# Substitutions in a minibinder against a dinitrogenase iron-molybdenum cofactor biosynthesis domain-containing protein

The target was a dinitrogenase iron-molybdenum cofactor biosynthesis domain-containing protein from Phycisphaerales, possibly represented by a single domain.

Target sequence: MLLRIAIPTVDGQFSPHFGKCDGLYICEFNPQTRVVVNPRIVTRPAHTKLHDLGHMLLELSVDMVLGGGMNPNTVANLESVGIDCCLGMSGKTPLDVLHNYDHNPDQERSNICPGVQNPNYQCKYDC

Starting binder: SLSFAERFQRRLEVLISKPKIKGHFENNFEIRKLKHQLEALLALLESPDATEEEREDYILEIKRVYREIALLLLDMHGGDDGDAFAALAAN

The predicted pose of the binder on its target:
Amino acid sequence: MLLRIAIPTVDGQFSPHFGKCDGLYICEFNPQTRVVVNPRIVTRPAHTKLHDLGHMLLELSVDMVLGGGMNPNTVANLESVGIDCCLGMSGKTPLDVLHNYDHNPDQERSNICPGVQNPNYQCKYDC
Amino acid sequence: SLSFAERFQRRLEVLISKPKIKGHFENNFEIRKLKHQLEALLALLESPDATEEEREDYILEIKRVYREIALLLLDMHGGDDGDAFAALAAN
Repeated sequence: MLLRIAIPTVDGQFSPHFGKCDGLYICEFNPQTRVVVNPRIVTRPAHTKLHDLGHMLLELSVDMVLGGGMNPNTVANLESVGIDCCLGMSGKTPLDVLHNYDHNPDQERSNICPGVQNPNYQCKYDC
Repeated sequence: SLSFAERFQRRLEVLISKPKIKGHFENNFEIRKLKHQLEALLALLESPDATEEEREDYILEIKRVYREIALLLLDMHGGDDGDAFAALAAN
């Protein structure tokens, strides 16, 4: 079964901060065969707000986001619309991030957004 | 942890419980139709008679139907300066 994966990017490289991305690396991934299909970068339109990124992911039929840090409210909202969030990822390129996920898909990972550790921290656009 | 069906059932329950959303599930014909379709698919996925190929098809259709509900709800609550996802999460 193919999963449509989204990975946030800045200048084509992995962005650890979801809200600061200028694009999304999109592909279809088969976790059984480890085959990547149709890899592409979808450019984030200029001045797109954070909620528009969530709508964009829905329109793209994304199953899962591989990210570093993401605002906890954004995580909850994406989960509520049926998009899984795998956070705490690292890597230089989106393909590196995907390979690191695939190598240890069951690895326990945690959101690196500062707001996770401080509930009074308002991380609206920095994650 | 939770199965695929359990995760989507809980997602649906959370979504329906929100005051701004609940009325759509009661009063919007298309959303009611999609909800009934989603519930039927979740039951089919949990059936002991389902083949592996059928389970894969049900999973794909569950994702499609849930996304359709989410897109309809977002269109009803969207705004340029608002957080449309916050409207779905708010009580």

All structures and outcomes below are computed predictions, and none was checked by experiment.

## Round 1

The starting binder served as the first reference. Asp83Phe and Ala86Val changed helix 5 residues that lacked stable target contacts. The variant was predicted to bind worse. Phe83 reached target His51, Gly54 and His55, Val86 made no lasting contact, and binder Arg11 lost its salt bridge to target Glu79. The added packing may not have repaid that loss.

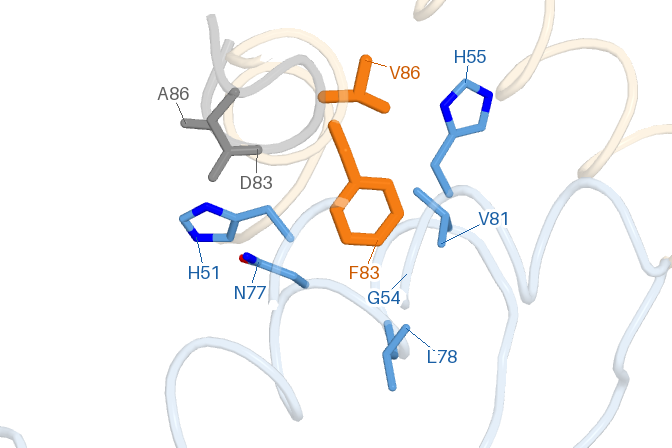
Asp83Phe and Ala86Val near target His51, Gly54 and His55, with the old binder overlaid on the new pose (old side chains gray, new ones orange, target residues blue). These views use one predicted model apiece and draw its polar contacts as dashes; the text goes by what most predictions agree on, which may be fewer bonds.

## Round 2

Arg7Lys altered a helix 1 salt bridge to target Asp84, and Gln37Glu a noncontacting helix 3 residue. Arg67Gln replaced a helix 4 arginine that lay against target Leu58 and hydrogen-bonded to target Ser61. Predicted binding was far worse. The variant could not be placed reliably, leaving the cause unresolved.

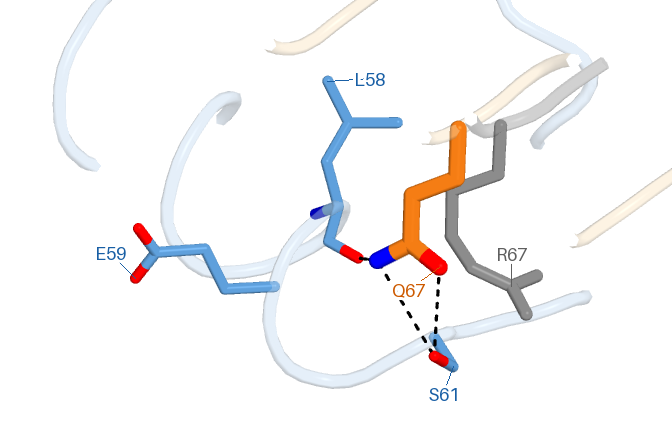
Arg67Gln beside target Leu58, Glu59 and Ser61.

## Round 3

Arg67Gln, at the contact with target Leu58 and Ser61, was paired with Asn27Glu, a noncontacting site in helix 2. This pair was also predicted to bind far worse. Its placement was uncertain. Both rounds had added a glutamate alongside Gln67, so neither isolated the glutamine's effect.

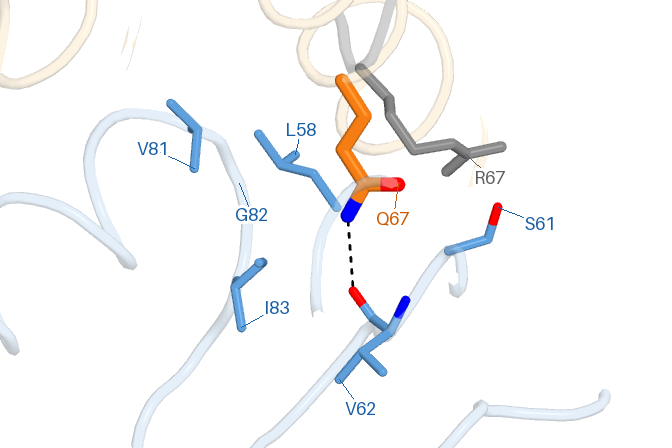
Arg67Gln with target Leu58, Ser61, Val62 and Gly82.

## Round 4

Phe8His changed a residue resting on target Gly82, Ala70Leu enlarged one against target Leu58 and Val81, and Asp83Tyr replaced a noncontacting aspartate. The variant was predicted to bind worse. No dependable complex emerged, although leucine might have crowded a space suited to alanine.

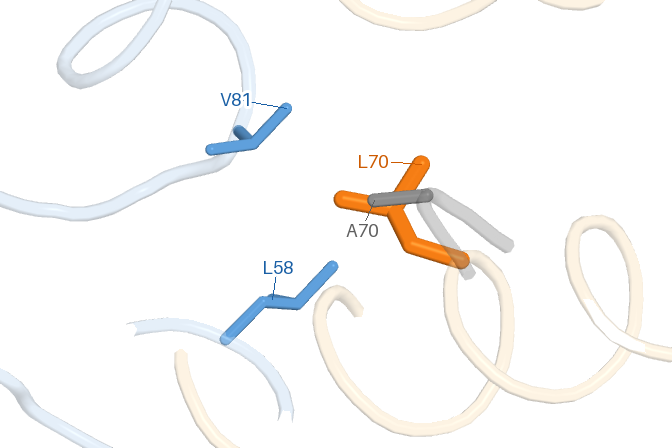
Ala70Leu next to target Leu58 and Val81.

## Round 5

Arg11His removed an arginine salt-bridged to target Glu79 and Asp84. Leu74Val shortened a contact with target His55, and Phe85Leu removed a ring lying against target Gly54, His55, Asn77 and Val81. Binding was predicted to be far worse. The binding mode was unclear, but all three replacements were smaller and plausibly fell short of their partners.

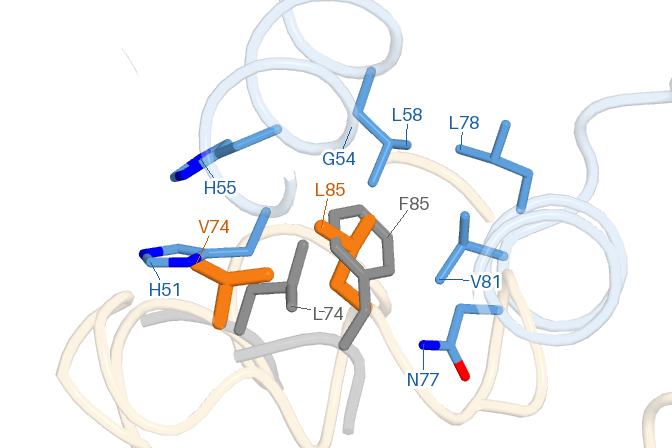
Phe85Leu and Leu74Val near target Gly54, His55, Asn77 and Val81, overlaid on the reference pose.

## Round 6

Gly82Ser and Asp83Gln changed neighboring helix 5 residues, neither in steady contact with the target. The pair was predicted to bind worse. Ser82 touched target His51, while Gln83 found no partner. Binder Asp81 came close to target Asp52, and binder Tyr66 lost its packing against target Ser80. Repulsion between the aspartates may have contributed.

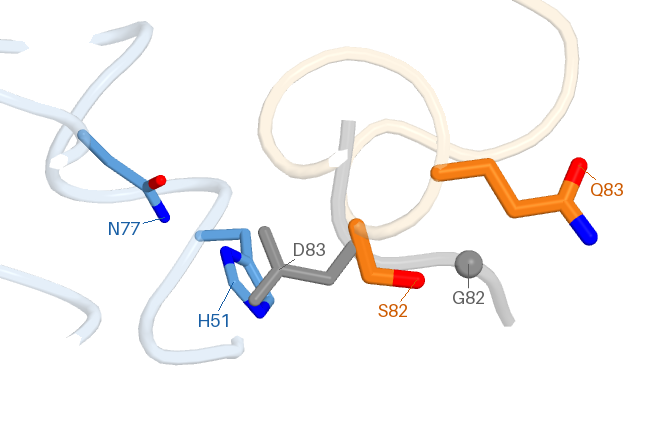
Gly82Ser and Asp83Gln with target His51 and Asn77.

## Round 7

Asp81Ala and Asp83Ala removed acids without stable contacts, and Phe85Met replaced the ring against target Gly54, His55, Asn77 and Val81. The prediction was for worse binding. No trustworthy placement was found. Flexible methionine may have covered this surface less well than a flat ring.

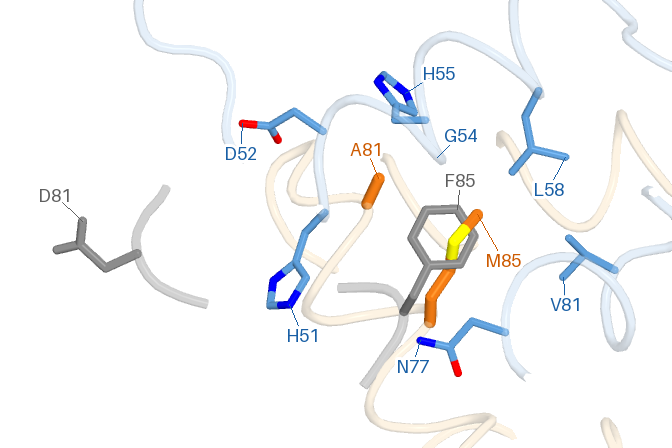
Phe85Met and Asp81Ala near target Asp52, His55, Asn77 and Val81.

## Round 8

Arg11Glu reversed the charge facing target Glu79 and Asp84. In helix 4, Lys63Pro removed a salt bridge to target Asp63, and Leu71Glu altered a contact with target Leu58 and Glu59. The variant was predicted to bind far worse. Its pose was unreliable, but each change had a plausible cost: the glutamates would face acids, and proline disrupts helices.

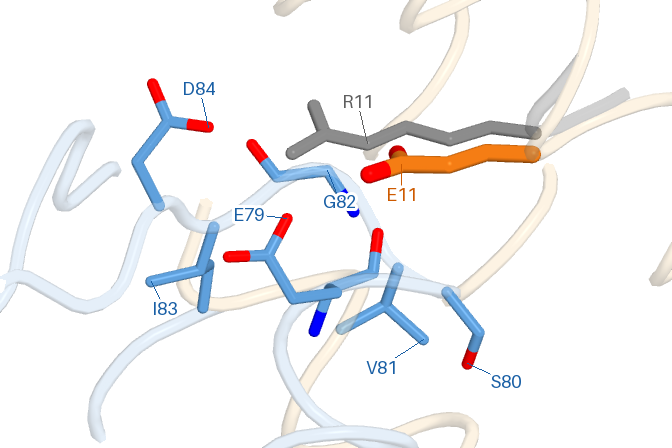
Arg11Glu near target Glu79 and Asp84, overlaid on the reference pose.

## Round 9

Arg11Glu, again opposite target Glu79 and Asp84, accompanied Ala89Arg, at a helix 5 residue that grazed target Asn77. Predicted binding was far worse. The complex was poorly defined, and either charge repulsion at position 11 or bulk at position 89 could have been responsible.

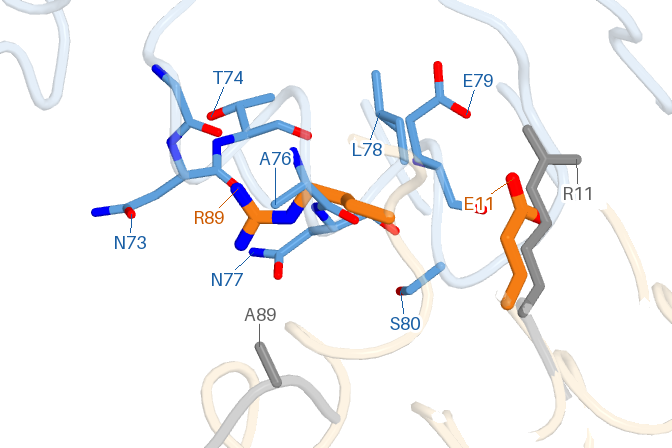
Arg11Glu and Ala89Arg with target Asn77, Glu79 and Ser80, overlaid on the reference pose.

## Round 10

Arg67Phe removed the hydrogen bond to target Ser61. Phe85Tyr added a hydroxyl to the ring against target Gly54, His55, Asn77 and Val81, and Ala89Glu changed the marginal contact with target Asn77. The combination was predicted to bind far worse. With no reliable structure, the loss of a polar side chain at position 67 remained only one possible cause.

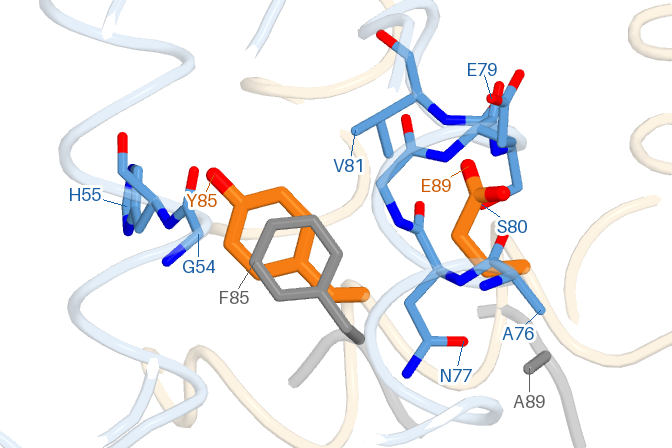
Phe85Tyr and Ala89Glu near target His55, Asn77 and Val81, overlaid on the reference pose.

## Round 11

Arg11Leu removed the charge paired with target Glu79 and Asp84, and Asp83Glu lengthened a noncontacting acid. Phe85Ile replaced the ring beside target His55 and Val81. This variant was predicted to bind far worse. It could not be positioned with confidence; lost charge pairing and reduced packing were both plausible explanations.

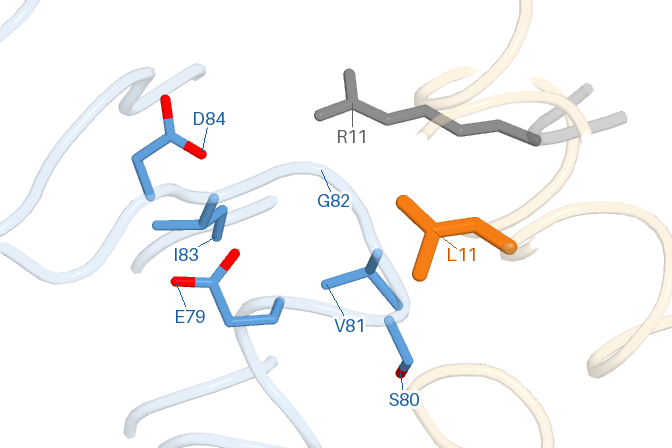
Arg11Leu beside target Glu79, Gly82 and Asp84.

## Round 12

Phe85Gln replaced the ring against target Gly54, His55, Asn77 and Val81, while Leu88Ser changed a helix 5 residue that only brushed target Val81. Far worse binding was predicted. No clear pose resulted. Both substitutions made nonpolar residues polar, probably weakening the packing around target Val81.

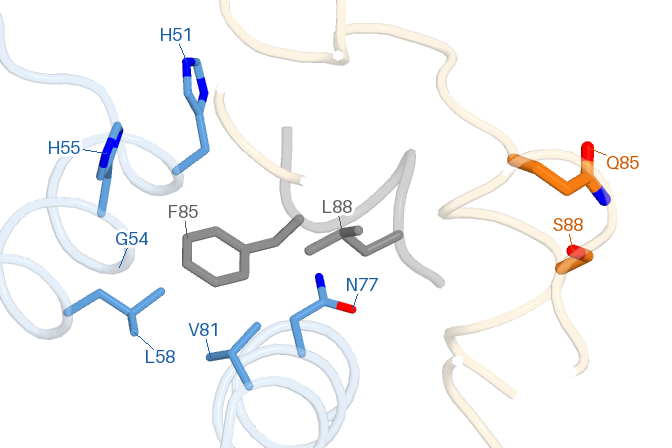
Phe85Gln and Leu88Ser near target His55, Leu58 and Val81, overlaid on the reference pose.

## Round 13

Arg7Ala removed a salt bridge to target Asp84, Phe85Tyr modified the ring against target Gly54, His55, Asn77 and Val81, and Ala86Gly changed a noncontacting residue. The variant was predicted to bind about as well as the reference, which was retained.

The binder shifted, placing Tyr85 against target Leu58, Asn77 and Val81, while Ala7 and Gly86 made no stable contacts. Binder Arg11 exchanged its salt bridges for packing and a backbone hydrogen bond at target Ser80, and binder Asp57 reached target Met1. The helix 1 salt bridges thus seemed replaceable, and tyrosine tolerable at position 85.

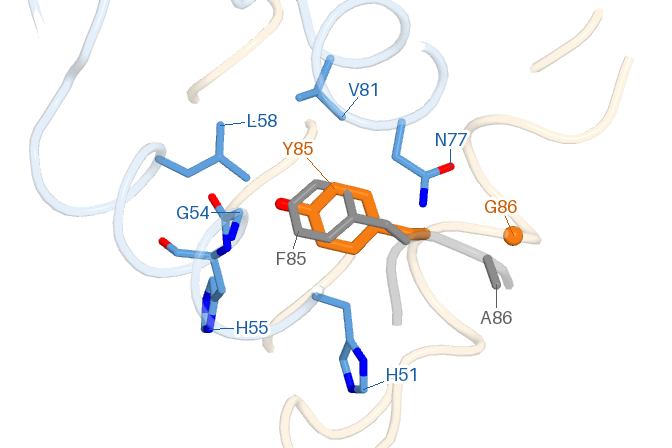
Phe85Tyr and Ala86Gly with target Leu58, Asn77 and Val81.

## Round 14

Arg11Gln and Lys63Val removed charges paired with target Glu79 and Asp84 and with target Asp63, respectively. Ala89Ile enlarged the residue grazing target Asn77. The variant was predicted to bind far worse. Its position was uncertain, but losing both positive charges may have been costly against this acidic surface.

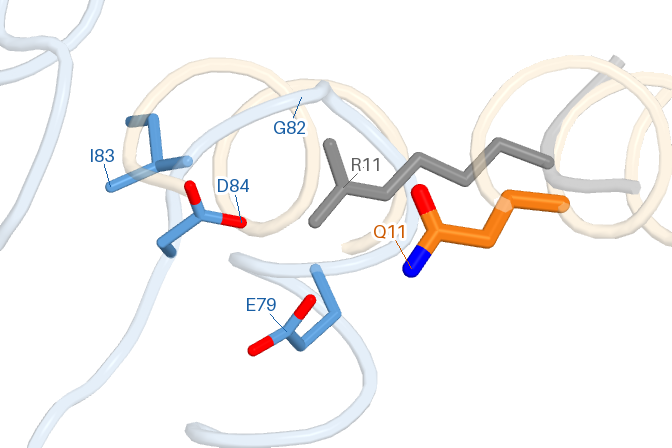
Arg11Gln near target Glu79 and Asp84, overlaid on the reference pose.

## Round 15

Arg67Gln changed the contact with target Leu58 and Ser61, Phe85Trp enlarged the ring against target Gly54, His55, Asn77 and Val81, and Ala89Thr altered the residue grazing target Asn77. The variant was predicted to bind better and became the reference.

In a shifted pose, Gln67 lay against target Leu58 and hydrogen-bonded to the backbone of target Val62 and Gly82. Trp85 spanned target His51, Gly54, Leu58, Asn77 and Val81, and Thr89 met target Asn77 and Ser80. Binder Leu60 reached target Met1, while the salt bridges from binder Arg7 to target Asp84 and binder Arg11 to target Glu79 disappeared. Broader packing and backbone hydrogen bonds probably outweighed these losses. Given rounds 2 and 3, Gln67 may have depended on its accompanying substitutions.

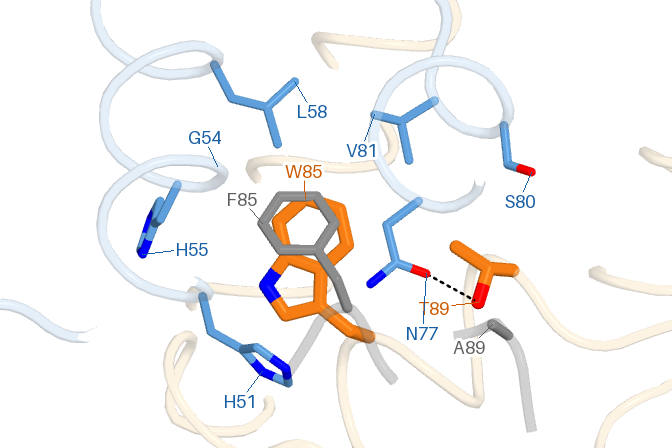
Phe85Trp and Ala89Thr with target His51, Gly54, Leu58, Asn77, Ser80 and Val81.

## Round 16

Ala70Thr enlarged a contact with target Val81, and Leu71Trp one with target Leu58 and Glu59. Gly79Asn changed a loop residue that lightly touched target His55. Binding was predicted to be far worse than for the new reference. No reliable arrangement was obtained; extra bulk may have kept helix 4 from seating.

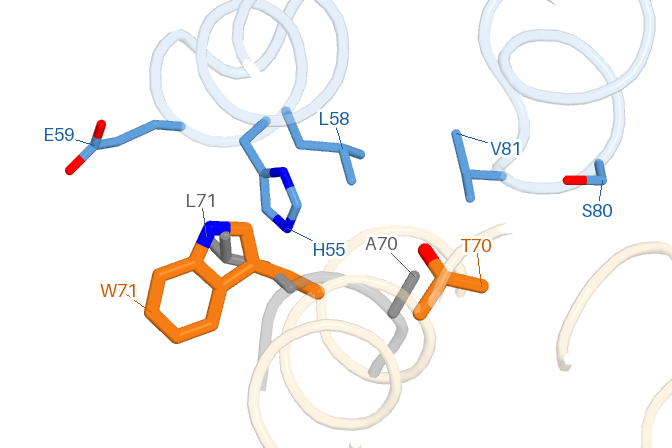
Leu71Trp and Ala70Thr near target Leu58, Glu59 and Val81.

## Round 17

Gln9Arg changed a noncontacting helix 1 residue, Tyr66Met a helix 4 residue against target Val81, and Gly82Glu one that skimmed target His51. The variant was predicted to bind better, and all three substitutions were carried forward.

Met66 kept the contact with target Val81, Glu82 lay against target His51, and Arg9 stayed unengaged. Binder Lys63 gained packing with target Asp84, Ala70 with target Leu58, and Gln67 a main-chain hydrogen bond with target Val81. Binder Arg11 left target Ser80, and binder Leu60 left target Asp63. Helix 4 may have settled more closely, although no substitution could be credited alone.

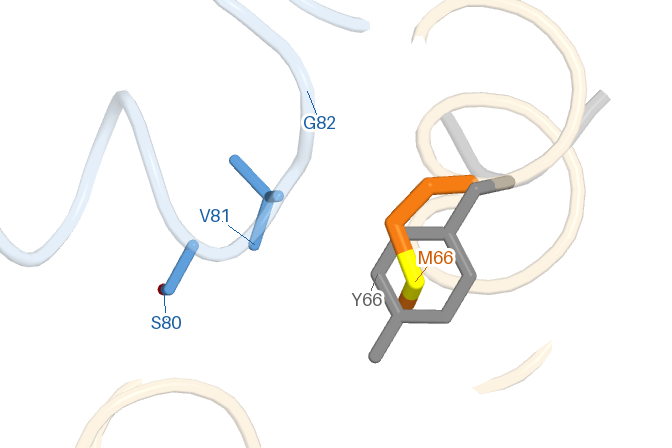
Tyr66Met beside target Ser80, Val81 and Gly82.

## Round 18

Glu13Ser changed a noncontacting helix 1 residue. Asp81Lys replaced an acid that now hydrogen-bonded to target His55 but sat close to target Asp52. Predicted binding was better, and this variant became the reference. Lys81 rested against target His55, while Ser13 made no stable contact. Relief of repulsion from target Asp52 was a likely reason, though a contribution from Ser13 could not be excluded.

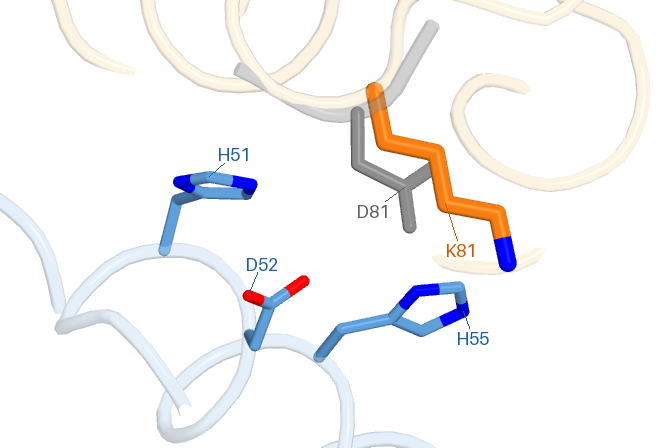
Asp81Lys with target His51, Asp52 and His55.

## Round 19

Leu74Val and Lys81Arg changed residues lying against target His55, and Glu82Asp shortened the one against target His51. The variant was predicted to bind far worse.

Val74 still touched target His55. Arg81 hydrogen-bonded to that histidine and formed a salt bridge with target Glu59. Asp82 hydrogen-bonded to target His51 but approached target Asp52, and binder Trp85 lost contact with target Asn77. Repulsion and poorer packing may have outweighed the new polar bonds, though the contacts did not clearly explain so large a decline.

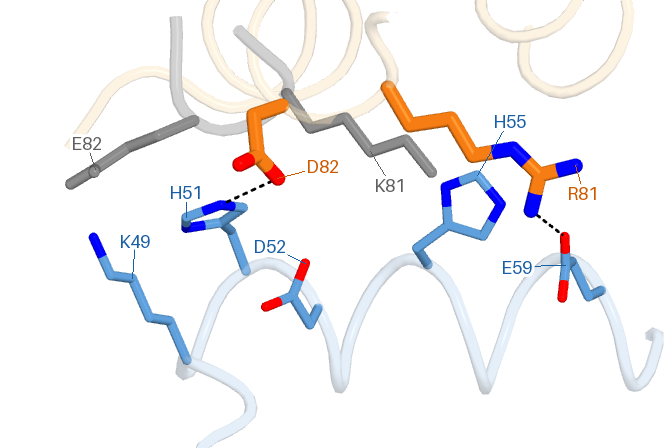
Lys81Arg and Glu82Asp near target His51, Asp52, His55 and Glu59.

## The best design

The round 18 variant was the best overall and was predicted to bind far better than the starting binder, with a confidently modelled interface. It carried Gln9Arg, Glu13Ser, Tyr66Met, Arg67Gln, Asp81Lys, Gly82Glu, Phe85Trp and Ala89Thr.

Final binder: SLSFAERFRRRLSVLISKPKIKGHFENNFEIRKLKHQLEALLALLESPDATEEEREDYILEIKRVMQEIALLLLDMHGGDKEDAWAALTAN

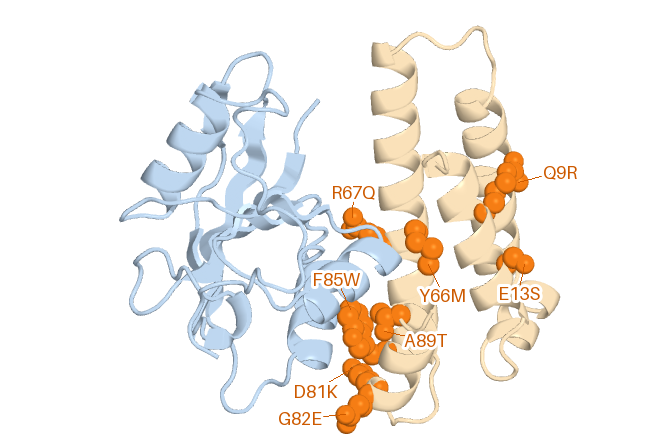
The final complex, with the target pale blue, the binder pale orange and side chains that differ from the start as orange spheres.

## What the predictions favored

Binder helices 4 and 5 carried the final interface. The predictions favored a large aromatic at position 85, with tryptophan covering target His51, Gly54, Asn77, Leu78 and Val81, and threonine at 89 beside target Asn77. Nonpolar Met66, a small Ala70, Leu71 and Leu74 lined the surface formed by target Val81, Leu58 and His55, while Leu60 covered target Met1 and Leu3.

Among polar residues, Gln67 bonded to exposed target backbone, though it was favored only alongside Trp85 and Thr89. Positive side chains suited the target's acids, with Lys63 pairing with target Asp84 and Arg64 with target Asp63. Long side chains at 81 and 82, lysine and glutamate, lay against target His55 and His51.

The predictions disfavored variants with nonaromatic residues at 85, added bulk at 70 and 71, valine at 74, or an aspartate drawn close to target Asp52. Every variant replacing Arg11 or Asp83 also fared worse, although neither featured in the final interface. Because substitutions always came in groups, these preferences remained inferences about combinations.